# Editing a nanobody against 6-carboxy-5,6,7,8-tetrahydropterin synthase

The surface this nanobody covers is a patch of strands and loops on a 6-carboxy-5,6,7,8-tetrahydropterin synthase from Bdellovibrionota, where nonpolar side chains lie among charged ones and exposed backbone. Every structure and effect on binding described here comes from computation, not experiment.

Target sequence: MSEFKGFFRIQIRKEALKFSSAHMTVFADGTKENLHGHNYRTVVKLEFERFSLAEMLPFADLKAEMRKICAEWDEKVLLPAECPLLKLSSAANDASVDFELCGKRYVLPKDEVVFLPVDNVTTETLAKLFAERMAAALSRSALERAKVRSLEATVEEMLGQGASYVVAL

Starting nanobody: QVQLVESGGGLVQAGGSLRLSCVVSGSVSSILFMGWYRQAPGKQRELVAAIFGSGRIHYVDSVKGRFTISKDNAKKTVYLQMNSLKPEDTADYFCNLLSNDGRARNVWGQGTQVTVSS

Predicted structure:
């Protein structure tokens, strides 16, 4: 009779799985931070019940997807597409994005901006979006074979300061 | 090339109703936002209603309970049903689409005028 119930956890934390982005946190009173940036680091953890063969957990696919997300966000200004205080301008210029956030106007090159499907760009919302994209990208058959219980993504804006989001699977 | 064409504006008595339509033409994917803005004379353009890519809907407080945003994906059309109209709803109404299909796209229609007489 087993006296313990347990599960496995793996962690992917690599120097190259990082991104440098600029953002502005929006506050409840309708104000915001000034535009500034962080060197973000990412960690992904999977919790699972069955260890079959190492090749049945797609580590290379996990790292590839993490690398893809980091590359998409790297050297970009991240903007909250679902923020009600984000007002887009009818600029005639196809090469730039002209917008107001919390009443302040910005004009940036289009290829330096990424709009995220979040209402605020914070470590919490970045972690959530990262975790959800990771979970959606993984093979459903691989997840089922290993009985994966959860996927956690962590986004750190500095050592010791970040947020985690857990997707139940 | 993505284009937005608004229609349905006009003159209406206070308390009346109008339905605005915005037809999306061209190929677009990864839509983050579709919505309506308005601009009254001498005022800044303001968001009125939005459907986000998540499916979440947002209204500015002054129109909650009176306006309804909806979409018809088959017709590639976004609607704004405006009921219980007030003179302060008088403005140019603009459809807006934000997408991220390889790079950010911010597309505006040319607007449709709504005038609410007292």
């Amino acid at each position: 009779m087993s006296e313990f119930k347990g599960f496995f956890r793996i962690q992917i934390r690599k120097e190259a799985l990082k991104f440098s982005s600029a953002h502005m946190t929006v506050f409840a009173d309708g104000t915001k931070e000034n535009l500034h940036g962080h060197n973000y680091r990412t960690v992904v953890k999977l919790e699972f019940e069955r260890f079959s063969l190492a090749e049945m957990l797609p580590f290379a696919d996990l790292k590839a997807e993490m690398r893809k997300i980091c590359a998409e966000w790297d050297e970009k200004v991240l903007l909250p597409a679902e923020c009600p205080l984000l007002k887009l301008s009818s600029a005639a210029n196809d090469a730039s994005v002209d917008f107001e956030l919390c009443g302040k106007r910005y004009v940036l090159p289009k290829d330096e901006v990424v709009f995220l499907p979040v209402d605020n760009v914070t470590t919490e919302t970045l972690a959530k979006l990262f975790a959800e994209r990771m979970a959606a990208a993984l093979s459903r058959s691989a997840l089922e074979r290993a009985k994966v219980r959860s996927l956690e993504a962590t986004v750190e804006e500095m050592l010791g300061q970040g947020a985690s989001y857990v997707v139940a699977l | 090339q993505v284009q937005l064409v608004e229609s349905g504006g006009g003159l209406v008595q206070a308390g009346g109703s109008l339905r605005l339509s915005c037809v999306v033409s061209g190929s677009v994917s990864s839509i983050l936002f579709m919505g309506w803005y308005r601009q009254a004379p001498g005022k800044q353009r303001e968001l009125v209603a939005a459907i986000f890519g998540s499916g979440r809907i947002h209204y500015v407080d002054s129109v909650k309970g009176r306006f309804t945003i909806s979409k018809d994906n088959a017709k590639k059309t976004v609607y704004l049903q405006m009921n219980s109209l007030k003179p302060e709803d008088t403005a140019d109404y603009f459809c807006n689409l934000l997408s991220n299909d390889g790079r950010a796209r911010n597309v505006w229609g040319q607007g449709t005028q709504v005038t609410v007489s007292s």

Residues are numbered sequentially along each chain, without an antibody numbering scheme. The starting design is the first lead, and each mutant is built on the current lead and compared with it.

## 1. H58Y

H58Y increases predicted affinity and becomes the current lead. Histidine and tyrosine at this CDR2 position both rest against target P84, as flat rings often do with proline. Binder Y37, in the framework, gains a hydrogen bond to the backbone of target L88, so the benefit may be partly indirect.

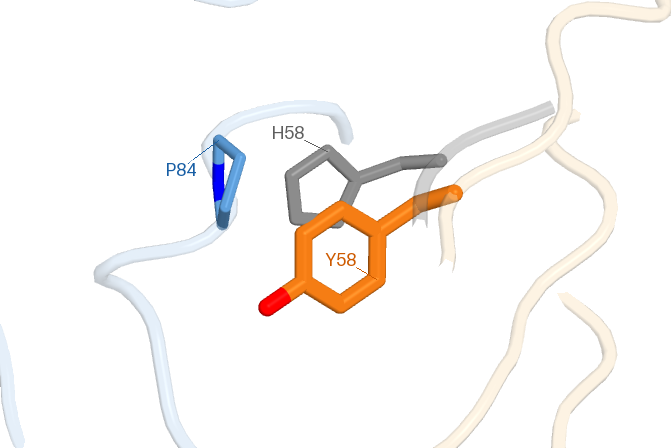
H58Y beside target P84, with the old side chain gray, the new one orange and target residues blue. Only one of the repeated predictions is pictured each time, with dashes for its possible hydrogen bonds; only those that persist from model to model count as bonds in the text.

## 2. G53A

G53A leaves predicted affinity essentially unchanged and is not kept. Either residue at this CDR2 position only grazes target E82, so the added methyl group seems to have little to do.

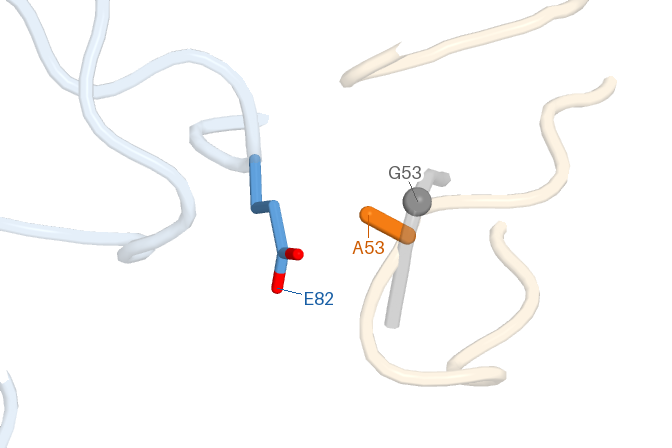
G53A beside target E82.

## 3. L32G+F52Y

With L32G+F52Y, predicted affinity decreases sharply. The mutant has no reliable pose. In the lead, L32 of CDR1 lies against target A81, F115 and P117, while F52 of CDR2 meets target A81 and E82. Stripping away the leucine's nonpolar surface is a plausible cause, though the edits are not separated.

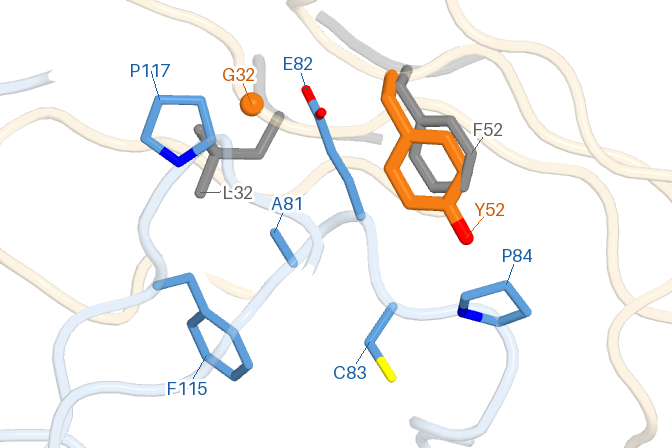
L32G+F52Y with target A81, E82, C83, P84, F115 and P117.

## 4. Y58V

Y58V is expected to hurt badly. No dependable pose emerges, but a short, branched valine probably cannot cover target P84 as a ring does.

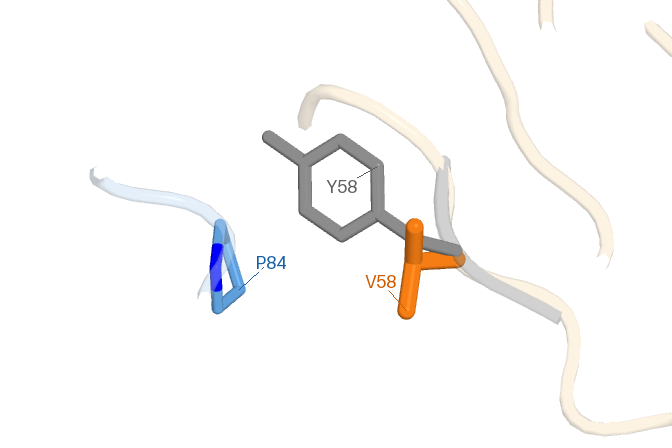
Y58V near target P84, laid onto the earlier design's pose.

## 5. L98S

L98S brings a large decrease in predicted affinity. The pose becomes uncertain. Binder L98, in CDR3, normally nestles against target L88 and F115, and a small polar serine is presumably a poor match for these hydrophobic partners.

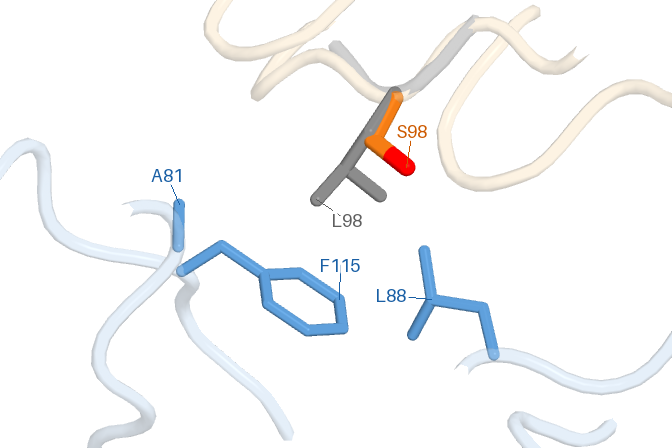
L98S near target A81, L88 and F115, laid onto the earlier design's pose.

## 6. Y58G

Y58G decreases predicted affinity. Glycine leaves no side chain to meet target P84, again suggesting that a ring is useful here. With the pose unresolved, it is unclear why glycine costs less than valine.

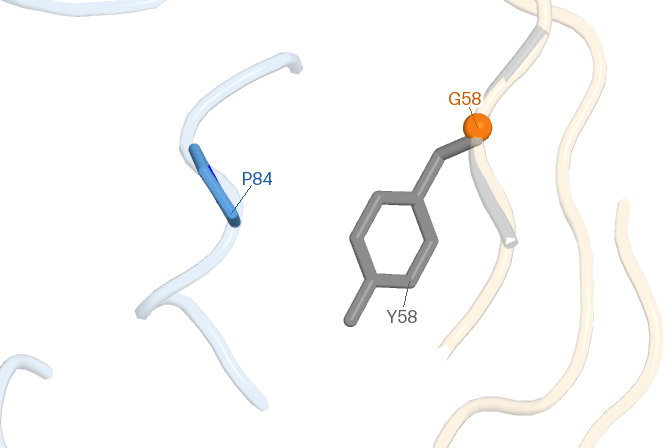
Y58G near target P84.

## 7. L98I+N106F

For L98I+N106F, predicted affinity is about level, so the lead stays. Isoleucine preserves the contacts with target L88 and F115. At CDR3 position 106, phenylalanine still touches target L88 and reaches V97 and K110, but gives up asparagine's hydrogen bond to the target S89 backbone. Gains and losses may cancel.

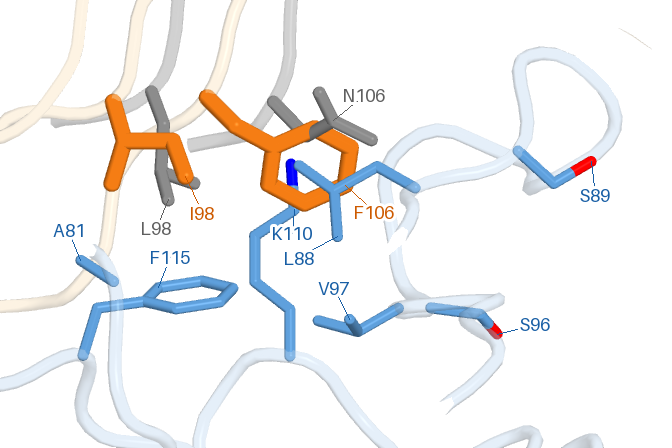
L98I+N106F with target A81, L88, S89, S96, V97, K110 and F115.

## 8. F52V+G53R

F52V+G53R is expected to hurt greatly. Valine removes the ring that lies against target A81 and E82, and arginine adds bulk where there was no side chain. Although arginine might in principle pair with target E82, no trustworthy pose forms, and either edit could be responsible.

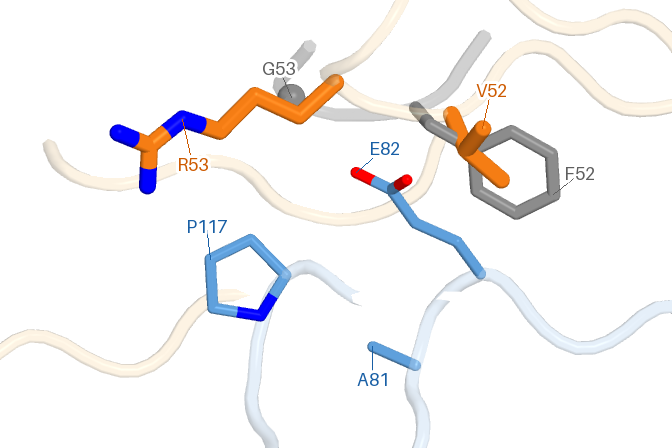
F52V+G53R with target A81, E82 and P117.

## 9. I31G+L98I

Predicted affinity decreases with I31G+L98I. The mutant's placement is uncertain, and binder I31 has no consistent target contact to lose. Since I98 was tolerated alongside F106, glycine may be loosening CDR1, but that remains an inference.

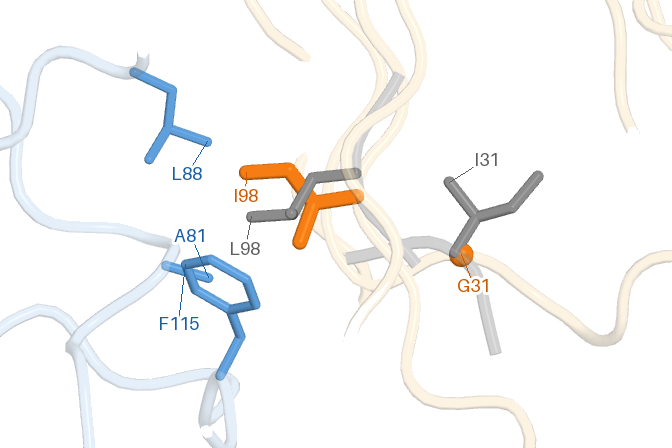
I31G+L98I with target A81, L88 and F115.

## 10. F33Q

F33Q is expected to help, and it joins the current lead. Phenylalanine at this CDR1 position only brushes target A81, whereas glutamine hydrogen-bonds to that residue's backbone. Binder L98 also gains contact with target A81. A polar amide apparently suits this exposed backbone better than an underused ring.

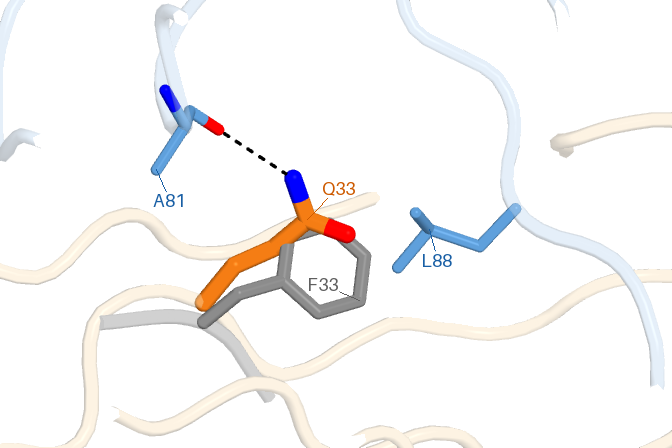
F33Q with target A81 and L88.

## 11. Y58H+R105E

Y58H+R105E increases predicted affinity, and both edits are carried forward. The restored histidine still leans on target P84. In CDR3, R105 had no lasting target contact, while E105 forms a salt bridge with target K110. The charge reversal is an attractive explanation, given that tyrosine earlier outperformed histidine, but it is not tested alone.

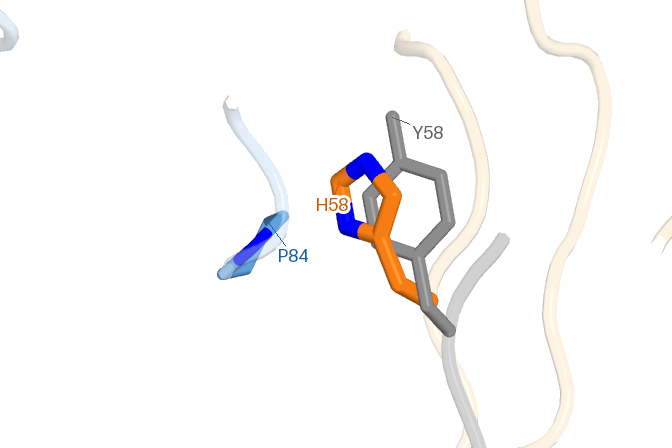
Y58H beside target P84.

## 12. N100Y

N100Y causes a steep decrease in predicted affinity. In the lead, N100 of CDR3 hydrogen-bonds to the backbone of target F115; tyrosine instead touches target V114. Binder Q33 loses its bond to target A81, and binder Y37 loses both its bond and its packing with target L88. The bulky ring seems to disturb the wider interface.

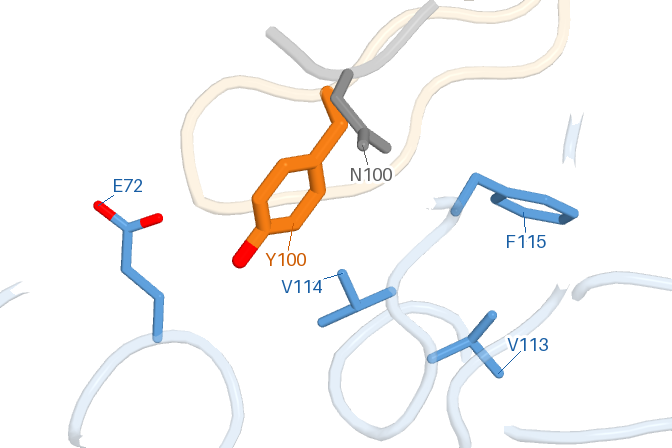
N100Y with target E72, V113, V114 and F115.

## 13. A104L

With A104L, predicted affinity increases, giving a new current lead. Alanine at this CDR3 position meets only target F115, while leucine also reaches target V97 and K110. Binder N100 loses its bond to target F115, and binder R103 and E105 lose their contacts with target K110. The broader nonpolar contact appears to outweigh these losses, so neither that hydrogen bond nor the salt bridge looks indispensable.

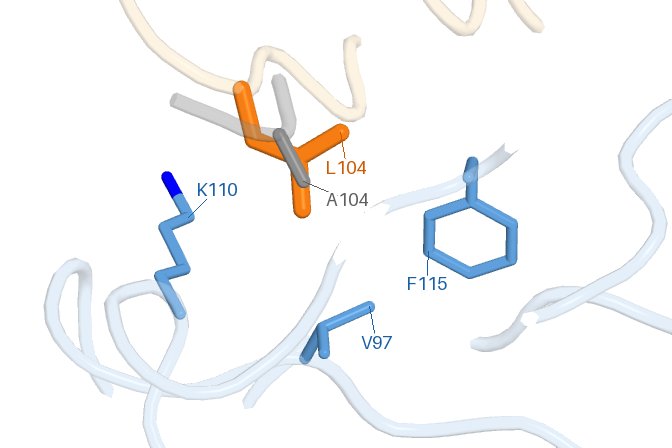
A104L with target V97, K110 and F115.

## 14. L104Q

L104Q is expected to hurt. Glutamine keeps contact with target F115, and its backbone hydrogen-bonds to target K110, but the packing against target V97 and K110 disappears. Binder Y37 also stops packing against target L88. Together with the alanine result, this suggests that position 104 needs both reach and hydrophobicity.

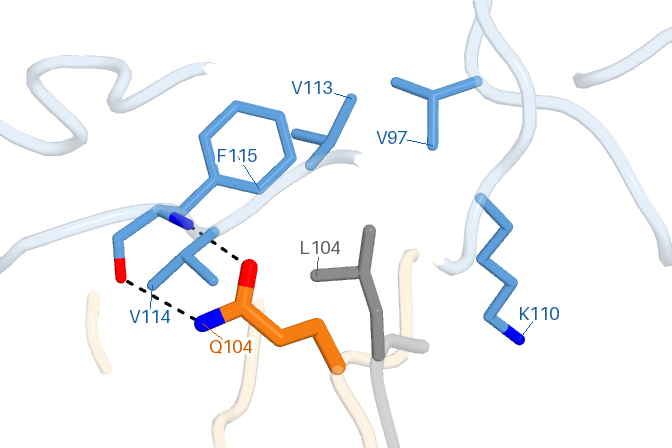
L104Q with target V97, K110, V113, V114 and F115.

## 15. F52E+H58W

Predicted affinity decreases heavily for F52E+H58W. The nanobody adopts a different pose: E52 leaves target E82 for K87 and L88, bonding to the L88 backbone, and W58 finds no stable partner in place of target P84. Repulsion between the glutamates or the size of tryptophan could drive the shift.

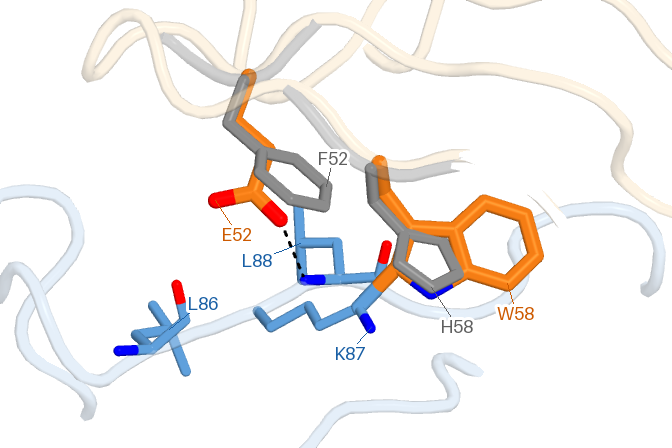
F52E+H58W with target L86, K87 and L88, the old binder laid onto the new pose.

## 16. F52Y+R56K

F52Y+R56K is expected to help, and the pair enters the current lead. Tyrosine keeps a ring against target E82. In CDR2, K56 fails to maintain R56's salt bridge with target E82, while binder R103 gains one with target D94. The local contacts do not explain the gain, and neither edit can take sole credit. Tyrosine's acceptability here does point toward L32G as the trouble in mutant 3.

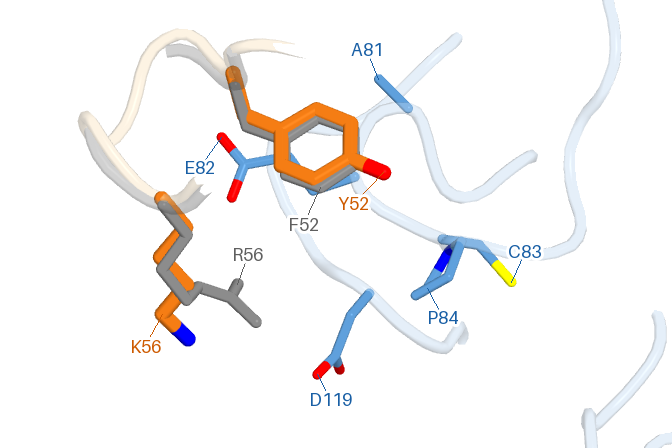
F52Y+R56K with target A81, E82, C83, P84 and D119.

## 17. L98M

L98M decreases predicted affinity by a wide margin. Methionine touches target L88 but loses F115. Binder N106 gains contact with target L88, yet binder Q33 and Y37 lose their bonds to the target backbone. Hydrophobicity alone seems insufficient: branched leucine and isoleucine can span both partners, whereas the flexible methionine does not.

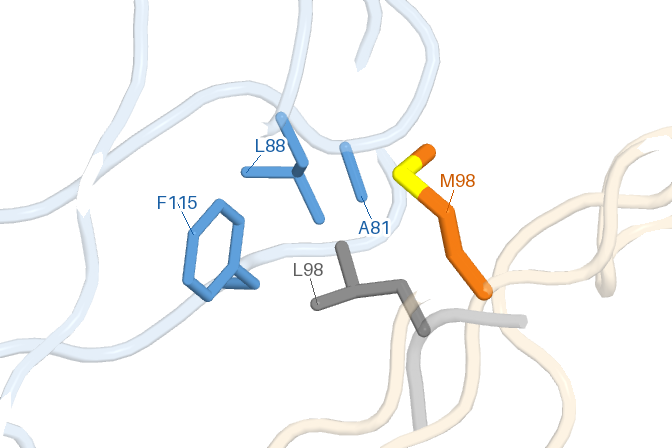
L98M with target A81, L88 and F115.

## The final design

The best design comes from mutant 16 and carries F33Q+F52Y+R56K+A104L+R105E, with position 58 back at histidine. Its predicted affinity is far higher than the starting design's, and its interface is modelled with confidence.

Final nanobody: QVQLVESGGGLVQAGGSLRLSCVVSGSVSSILQMGWYRQAPGKQRELVAAIYGSGKIHYVDSVKGRFTISKDNAKKTVYLQMNSLKPEDTADYFCNLLSNDGRLENVWGQGTQVTVSS

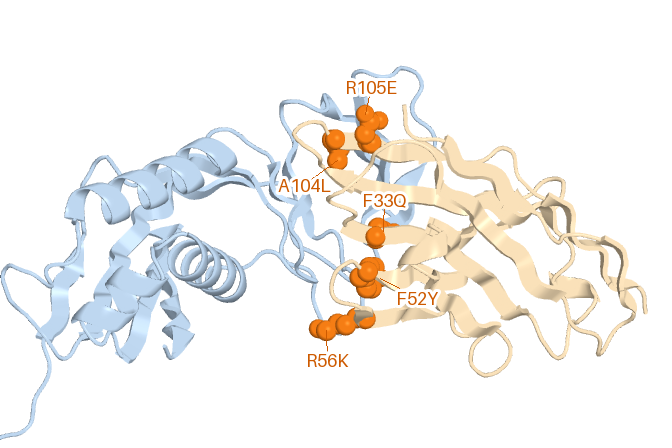
The final complex, with the target pale blue, the binder pale orange and side chains that differ from the start as orange spheres.

## What this target wants

The predictions favor nonpolar side chains around target F115: leucine at binder position 32, a branched leucine or possibly isoleucine at 98 that also reaches target L88, and leucine at 104 extending to target V97 and K110. They favor modest rings in CDR2, with tyrosine or phenylalanine at 52 against target E82 and histidine or tyrosine at 58 against target P84.

Polar groups fit where the target exposes backbone. Binder Q33 bonds to target A81, binder Y37 to target L88, and binder N106 and W108 to target S89, though of these only position 33 was edited alone. Salt bridges appear more negotiable, since predicted affinity rises even as some are lost.

The predictions argue against serine or methionine at 98, glutamine at 104, tyrosine at 100, and valine or glycine at 58. Glycine at 31 or 32, valine or glutamate at 52, arginine at 53 and tryptophan at 58 are also suspect, although each was seen only alongside another edit.